# Side-chain changes in an antibody Fv against a Micrococcales FHA domain-containing protein

Target, an FHA domain-containing protein from Micrococcales: MSASYTVGRSPQADIHVDDEYASPLHARLYQDDAGQVWVEDLASTNGTFVNDVRAPLGTPVRVGPGDTVRVGRTALPWRP

Starting Fv, numbered sequentially along each chain: VH: QVQLVQSGAEVQKPGASVKVSCKASGYTFTDYFINWVRQATGQGLEWMGWMSPKSGTTGYAQKFQGRVTLTRNTSISTAYMELTSLRSEDTAVYYCATPNYAPLFGKESWDYWGQGTLVTVSS VL: DIQLTQSPSSLSASVGDSVTITCRASQGNIKFLAWYQQRPGKVPEVLIYAVSNLQSGVPSRFSGSGSGTDFTLTISSLQPEDVATYYCQKVVSEPFTFGQGTRLEIK

This is the structural model for those sequences.
């Protein structure tokens, strides 16, 4: 696992979002040893979405080139 | 080689609208987001918004919410920025920009910029 | 929204000098900060990404450092071609805010 970053409304999140609909620590983005990028919801109140499809709780979802990851109402550009 | 080629200069009156195009080549258009930035003469860079060519999803800077619309036509690899209710302070050079394709957490910068489009708003 | 404030707004220095430009965020813990150079009449070009990583093709006299809310671009051994305006930018998550810019001139 090459890198892992938390996303959320908290200033303690690695990727801070200014979004009242985002949980303080909403989701985690990481790259695995094969270079694939994943997003995992961290039991957020409003869910994490990849191309408008809700990520299942506790299940990482692959993020491909050009995919949109949304936490709360905030979309993040994917960066493979 | 990546290129972003923008439409030509515009002169508009207050209250009008302008639509600037940004044609991409040299990469897969749907793999990268397009950002729009403006710069008034002698002033700094001001981010306006982003758009995903893949999904059409957008995000706008709060200052421009309600006045800017970002769209695309994927069949011709072209992004568009429309700004409405123009005022004299909207006189600026408008740029489209896209990040270089880079691994997550590695390279997070906007490497490719269009040549800029001067929009002049005068009464 | 997060504000980025650069200091100084402008400076004048001599060839061979070492200059430092700072960028301060109003809040947050920024991990992805970029620095751009915009030469007169040109489009911005990236110098530094992710705080401290030098873009390919950029001279090693440019360096970036910092963490949290405080960041620094340093140009050692200033050259005539370094006349430009320099911008910091927060990237990855919106807003993709730019600093107001620092104009550098050679005396």

All structures were computed, and each verdict rested on a predicted interface score, not a measured affinity.

## 1. Heavy-chain position 33

The first mutant carried heavy-chain p.Phe33Leu, replacing a CDR-H1 ring that lay against target Gly66 and Pro77. It came out level in the prediction, and the starting design remained the incumbent. Leucine lost Gly66 but kept Pro77, suggesting that a smaller hydrophobic group sufficed. Elsewhere, light-chain Glu94 gained hydrogen bonding to target Ala75, while light-chain Ser93 lost its bond to target His16.

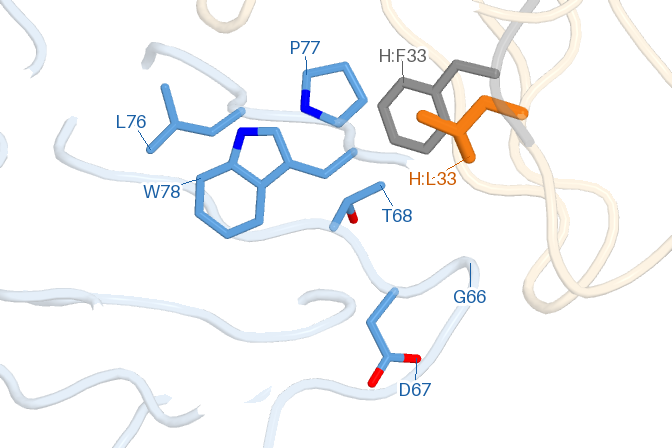
Heavy-chain p.Phe33Leu near target Gly66 and Pro77, with the old side chain gray, the new orange and target residues blue. Only one of the repeated predictions is pictured each time, with dashes for its possible hydrogen bonds; some don't hold up in repeat predictions, and the text doesn't count them.

## 2. CDR-H3, CDR-L1 and CDR-L3

Heavy-chain p.Pro103Val was combined with light-chain p.Lys31Gln, p.Val92Tyr and p.Phe96Arg. The original residues respectively grazed target Arg79, formed a salt bridge with Asp14, and contacted Ile15 and Pro77. The mutant was inferior by the score and could not be placed reliably. Losing the charge pair, or putting a charge beside Pro77, may have contributed.

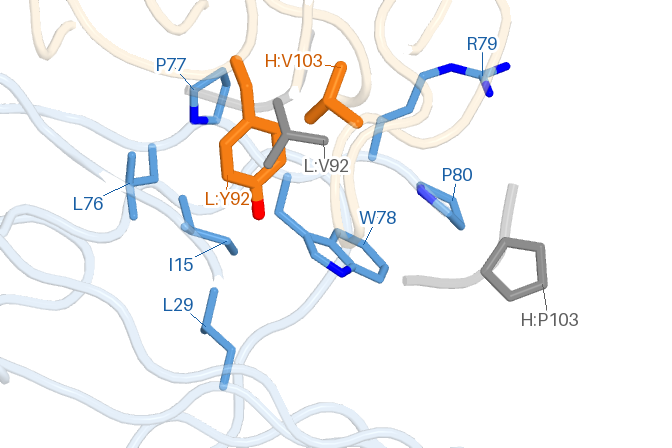
Light-chain p.Val92Tyr and heavy-chain p.Pro103Val near target Ile15, Trp78 and Arg79.

## 3. Heavy-chain positions 52, 54 and 104

The heavy chain received p.Ser52Ala, p.Lys54Phe and p.Leu104Arg. Ser52 had brushed target Gly66 and Thr68, and Leu104 had met target Val37 and Arg79. Lys54 had touched target Gly66, hydrogen-bonded to the Pro65 backbone and paired with Asp67. The changes were predicted to weaken binding, and the pose was uncertain. Phenylalanine could not preserve the salt bridge, and arginine probably suited neither nonpolar Val37 nor positive Arg79.

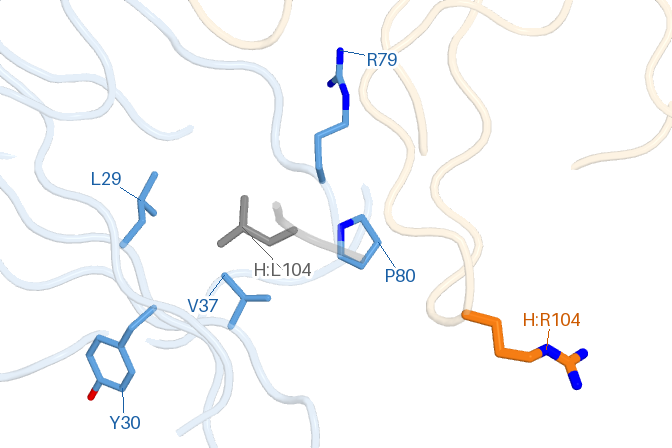
Heavy-chain p.Leu104Arg, overlaid on the earlier pose, near target Val37 and Arg79.

## 4. The heavy-chain loops and CDR-L1

Heavy-chain p.Phe33Trp, p.Lys54Ser and p.Pro103Trp accompanied light-chain p.Asn29Met. The heavy-chain residues had faced target Gly66 and Pro77, Pro65 to Asp67, and Arg79, respectively; light-chain Asn29 had skimmed target Pro11 and Asp14. This mutant came out behind in the prediction, with no dependable pose. Crowding by the tryptophans and loss of the lysine's charge were both plausible causes.

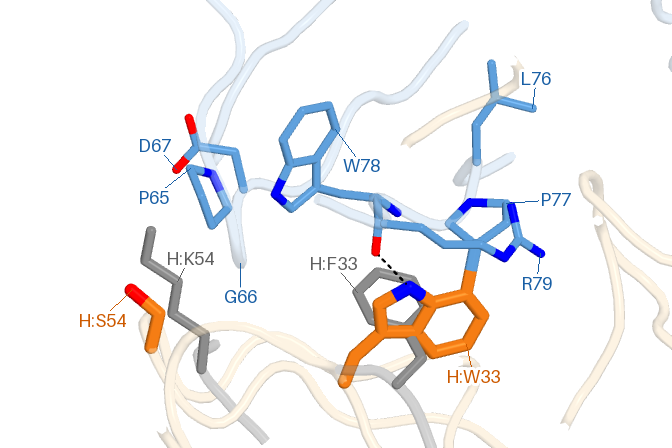
Heavy-chain p.Phe33Trp and p.Lys54Ser near target Gly66, Asp67 and Pro77.

## 5. Two positions in each chain

Heavy-chain p.Asp31Phe and p.Ala102Val joined light-chain p.Phe32Glu and p.Phe96Pro. Asp31 had touched target Pro65 and shared a backbone hydrogen bond with Gly66, while Ala102 had grazed target Arg79 and Pro80. The light-chain rings had rested on target Tyr5 and Pro77, respectively. By the score the mutant was inferior, and its placement was unresolved. Removing both rings may have cost nonpolar contact, although no change was isolated.

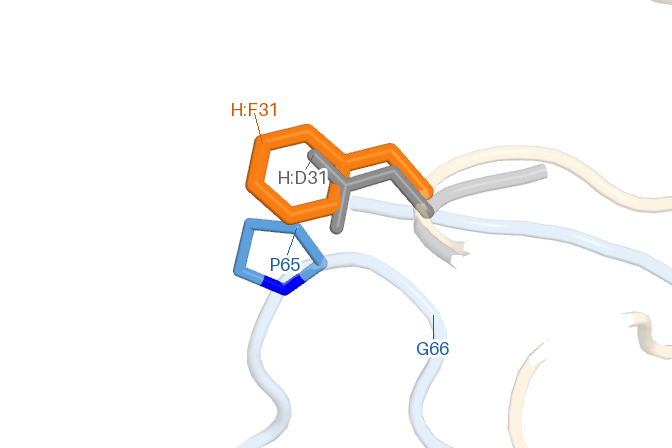
Heavy-chain p.Asp31Phe beside target Pro65 and Gly66.

## 6. Light-chain position 32

On its own, light-chain p.Phe32Leu altered the CDR-L1 residue lying against target Tyr5. Binding was predicted to weaken, and no trustworthy pose emerged. Since leucine is also hydrophobic, the ring's broad, flat face probably mattered beside the tyrosine.

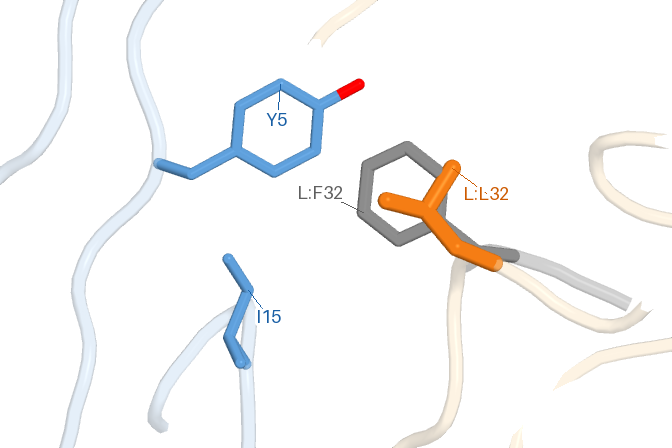
Light-chain p.Phe32Leu near target Tyr5 and Ile15.

## 7. Heavy-chain position 108

Heavy-chain p.Glu108Asp shortened a CDR-H3 residue that had no persistent target contact. The score was essentially unchanged, and the incumbent stayed. Aspartate made no lasting contact either, consistent with a peripheral position.

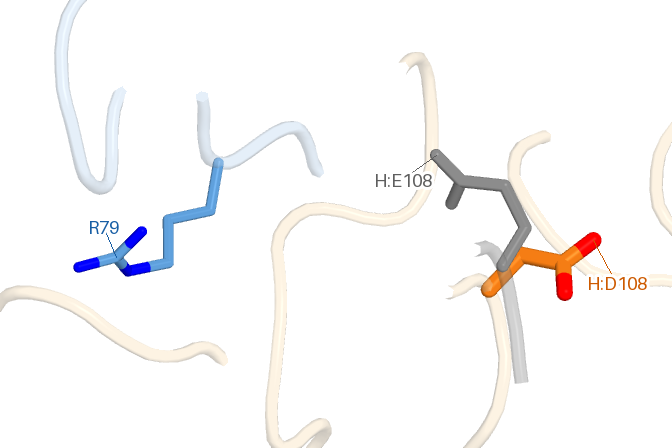
Heavy-chain p.Glu108Asp with target Arg79.

## 8. Light-chain position 92

Light-chain p.Val92Thr exchanged a methyl group for a hydroxyl where CDR-L3 met target Ile15. The mutant fell behind in the prediction and lacked a reliable pose. Threonine nearly matches valine in shape, so polarity beside the isoleucine was the likely problem.

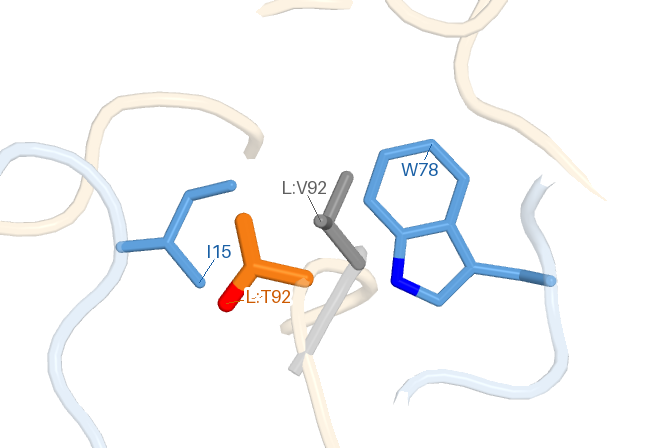
Light-chain p.Val92Thr near target Ile15 and Trp78.

## 9. Heavy-chain positions 31, 33 and 54

Heavy-chain p.Asp31Lys, p.Phe33Leu and p.Lys54Arg altered the residues that together met target Pro65, Gly66, Asp67 and Pro77. The combination was inferior by the score, and its position on the target was uncertain. Leucine alone had been tolerated, which pointed to the charge reversal, the bulkier arginine or an interaction among the changes.

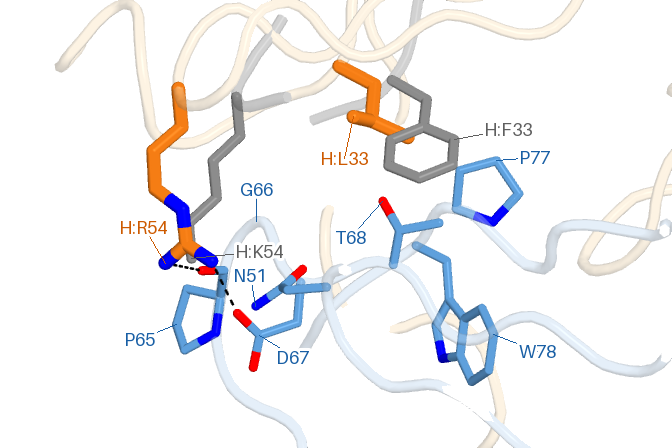
Heavy-chain p.Phe33Leu and p.Lys54Arg near target Pro65, Gly66, Asp67 and Pro77.

## 10. Heavy-chain position 33 revisited

Heavy-chain p.Phe33Tyr added a hydroxyl to the ring contacting target Gly66 and Pro77. The prediction put it about even with the starting design, which was retained. Tyrosine kept Pro77 and traded Gly66 for Arg79. As with leucine, covering the proline appeared sufficient.

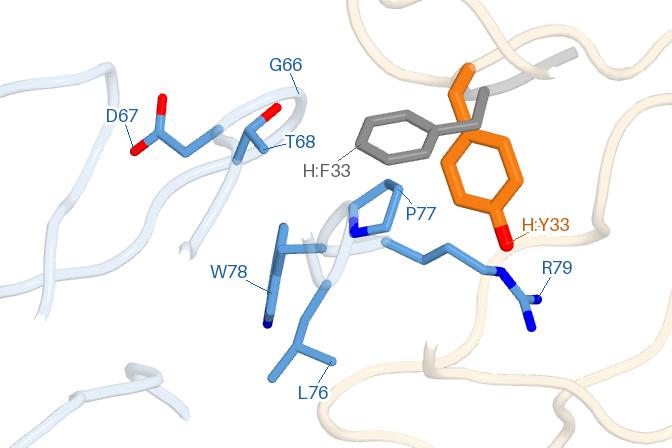
Heavy-chain p.Phe33Tyr near target Gly66, Pro77 and Arg79.

## 11. Heavy-chain positions 103, 105 and 110

CDR-H3 received heavy-chain p.Pro103Ile, p.Phe105Met and p.Trp110Glu. Pro103 had grazed target Arg79, Phe105 had lain against target Ala3, Tyr5 and Leu29, and Trp110 had made no lasting contact. The mutant came out far ahead in the prediction and became the incumbent.

The new contacts were all light: Ile103 with target Tyr5 and Trp78, Met105 with Ser2, Ala3 and Gln31, and Glu110 with Arg79. An unfavorable approach of light-chain Asp1 to target Asp18 also disappeared. These contacts hardly explained so large a gain; the loop may have settled differently, perhaps helped by an acid near the arginine.

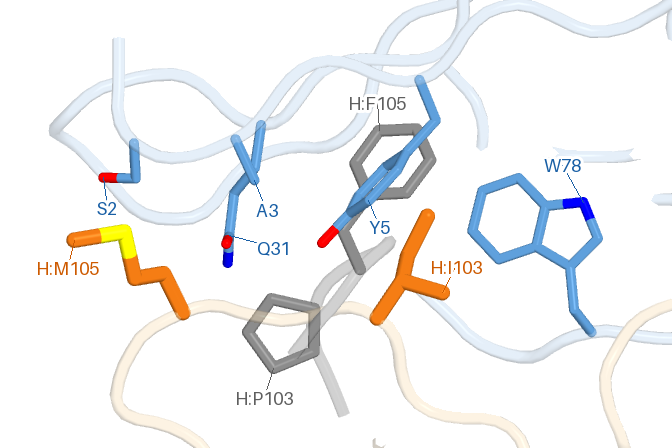
Heavy-chain p.Phe105Met and p.Pro103Ile near target Ala3, Tyr5, Gln31 and Trp78, with the old binder overlaid on the new pose.

## 12. Light-chain positions 32, 93 and 96

The light chain received p.Phe32Leu, p.Ser93Gly and p.Phe96Ser. In the incumbent, Phe32 contacted target Tyr5 and Ile15, Ser93 brushed Ile15 and His16, and Phe96 covered Pro77. Weaker binding was predicted. Leucine and glycine kept the same neighbors, but Ser96 lost Pro77. That loss was a plausible cause, though the leucine had already been unfavorable alone.

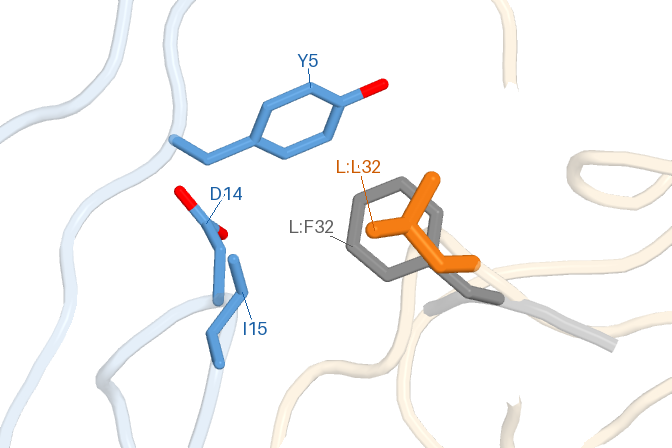
Light-chain p.Phe32Leu near target Tyr5, Asp14 and Ile15.

## 13. The three heavy-chain loops

This mutant combined heavy-chain p.Phe33Asn, p.Trp50Tyr, p.Ser55Asn and p.Leu104Lys. Phe33 had contacted target Gly66 and Pro77, and Trp50 target Ala75 and Pro77. Ser55 had skimmed target Thr68, while Leu104 now lay against target Gln31. The mutant was far inferior by the score, without a credible pose. Thinner nonpolar cover over Pro77 and a charge at position 104 may both have hurt.

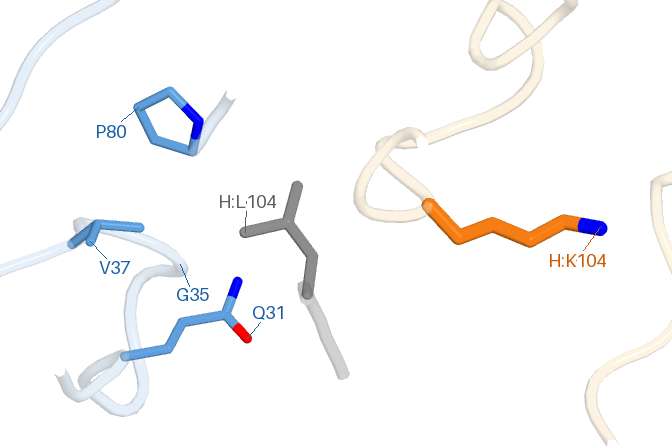
Heavy-chain p.Leu104Lys, overlaid on the earlier pose, near target Gln31 and Val37.

## 14. Heavy-chain position 104

Heavy-chain p.Leu104Phe enlarged the CDR-H3 residue that touched target Gln31. The change was predicted to strengthen binding and was carried forward. The ring reached target Ala3, Tyr5, Leu29, Tyr30, Gln31 and Val37, including the strand surface once contacted by heavy-chain Phe105. It probably filled this largely nonpolar patch better than leucine, a reading also consistent with the poorer mutants bearing arginine or lysine here.

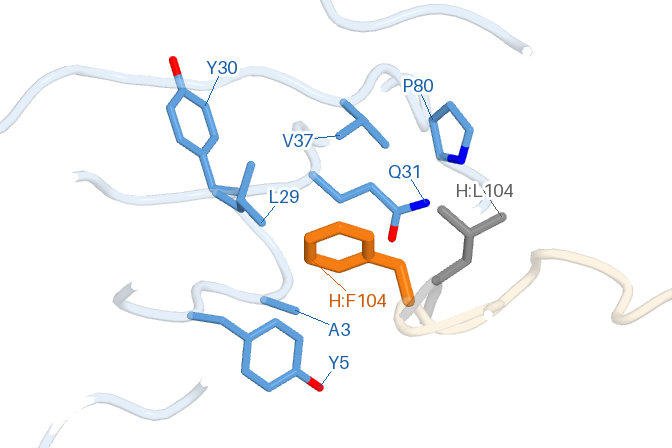
Heavy-chain p.Leu104Phe among target Ala3, Tyr5, Leu29, Tyr30, Gln31 and Val37.

## 15. CDR-H3 and CDR-L3

Heavy-chain p.Ala102Thr, p.Ile103Pro and p.Glu108Lys were joined by light-chain p.Ser93Thr. Ala102 and Glu108 had grazed target Arg79, and Ser93 target Ile15 and His16. Ile103 had contacted target Trp78 and made a backbone hydrogen bond to Tyr5. Superior by the score, this mutant became the incumbent.

The restored proline kept that bond and nestled against target Tyr5, Ile15 and Trp78. Thr102 lightly touched target Trp78 and Arg79, Thr93 extended to target Val17 and Leu76, and Lys108 had no stable partner. Light-chain Lys31 and Val92 gained hydrogen bonds to target Ala13 and Trp78, respectively, although some heavy-chain packing was lost elsewhere. A stiffer, better-seated loop may have helped, but no single change could be credited.

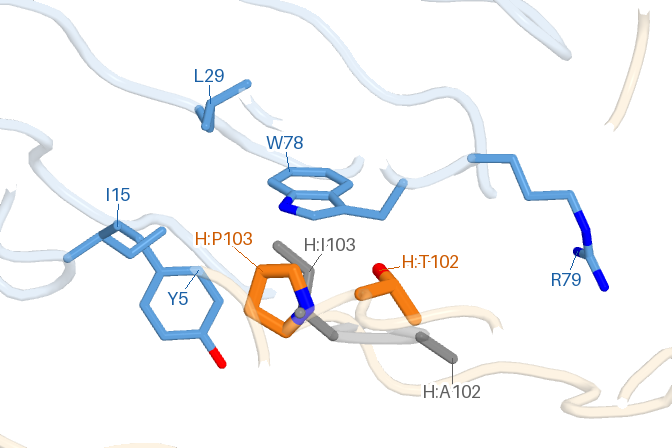
Heavy-chain p.Ile103Pro and p.Ala102Thr near target Tyr5, Ile15, Trp78 and Arg79.

## 16. CDR-H2 and CDR-L3

Heavy-chain p.Ser52His and p.Lys54Tyr accompanied light-chain p.Thr93Asn and p.Phe96Met. Ser52 had brushed target Gly66 and Thr68, and Lys54 had bonded to target Pro65 and Asp67. Thr93 had lightly touched target Ile15 to Val17 and Leu76, while Phe96 covered Pro77. The mutant came out far behind in the prediction.

The pose shifted: His52 and Tyr54 met target Arg79, Asn93 bonded to the His16 backbone, and Met96 kept Pro77. The Asp67 salt bridge vanished, heavy-chain Asp31 lost target Pro65 and Gly66, and light-chain Asp1 again approached target Asp18. Losing the hold on the Pro65 loop probably outweighed the new contacts.

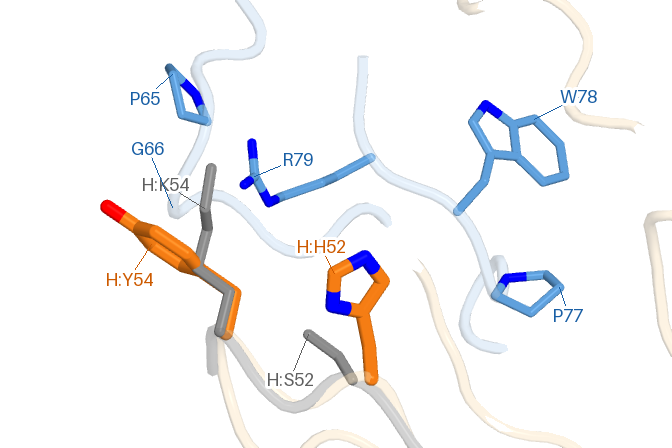
Heavy-chain p.Lys54Tyr and p.Ser52His near target Pro65, Gly66 and Arg79, with the old binder overlaid on the new pose.

## 17. CDR-H1, CDR-H3 and CDR-L1

Heavy-chain p.Asp31Asn, p.Phe33Glu and p.Phe104Ile were combined with light-chain p.Phe32Leu. Asp31 had engaged target Pro65 and Gly66; Phe33, target Gly66, Thr68, Pro77 and Trp78; Phe104, the strand patch and Trp78; and Phe32, target Tyr5 and Ile15. Binding was predicted to weaken sharply, and no reliable pose was found. Removing so much aromatic surface while placing a charge near Pro77 was a likely explanation.

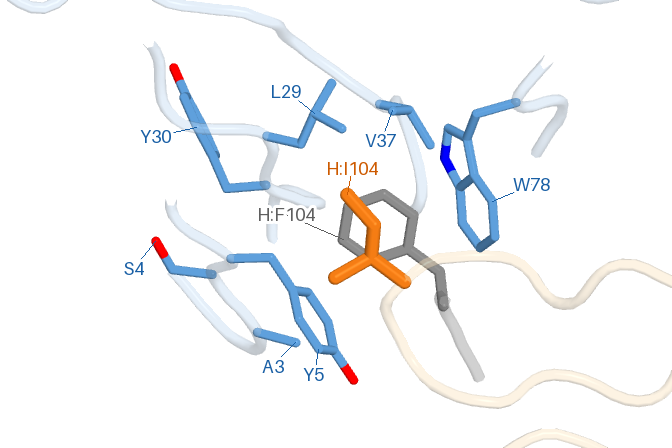
Heavy-chain p.Phe104Ile near target Tyr5, Leu29, Val37 and Trp78.

## What the predictions favored against this target

Mutant 15 was the best design, far superior to the start by the score and with a confidently modelled interface. It carried heavy-chain p.Ala102Thr, p.Leu104Phe, p.Phe105Met, p.Glu108Lys and p.Trp110Glu, and light-chain p.Ser93Thr.

Final sequence: VH: QVQLVQSGAEVQKPGASVKVSCKASGYTFTDYFINWVRQATGQGLEWMGWMSPKSGTTGYAQKFQGRVTLTRNTSISTAYMELTSLRSEDTAVYYCATPNYTPFMGKKSEDYWGQGTLVTVSS VL: DIQLTQSPSSLSASVGDSVTITCRASQGNIKFLAWYQQRPGKVPEVLIYAVSNLQSGVPSRFSGSGSGTDFTLTISSLQPEDVATYYCQKVVTEPFTFGQGTRLEIK

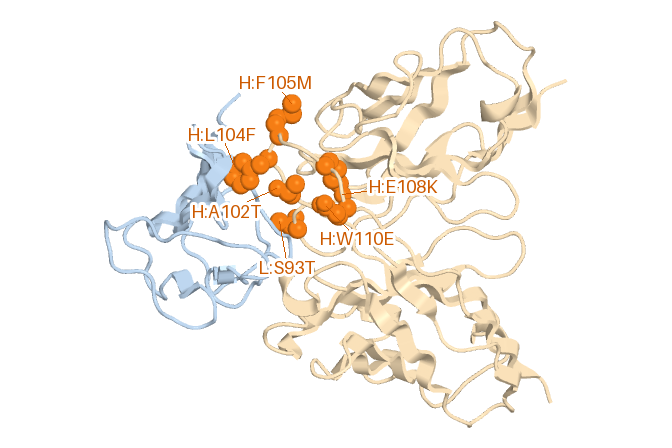
The final complex, with the target pale blue, the binder pale orange and side chains differing from the start as orange spheres.

Single changes gave the clearest guidance. The predictions favored an aromatic ring at heavy-chain 104 for the patch around target Tyr5, Leu29 and Val37, another at light-chain 32 beside Tyr5, and nonpolar valine at light-chain 92 against Ile15. Heavy-chain 33 tolerated phenylalanine, leucine or tyrosine over target Pro77, which heavy-chain Trp50 and light-chain Phe96 also covered.

Less direct evidence supported heavy-chain Pro103 against target Tyr5 and Trp78, and heavy-chain Asp31 at the Pro65 loop. Charges appeared best placed opposite a partner, as in the final model's salt bridges from heavy-chain Lys54 to target Asp67 and from heavy-chain Glu110 to target Arg79. The predictions argued against shrinking the rings at heavy-chain 104 and light-chain 32, putting polar or charged groups on the nonpolar patches, and giving up the lysine facing Asp67.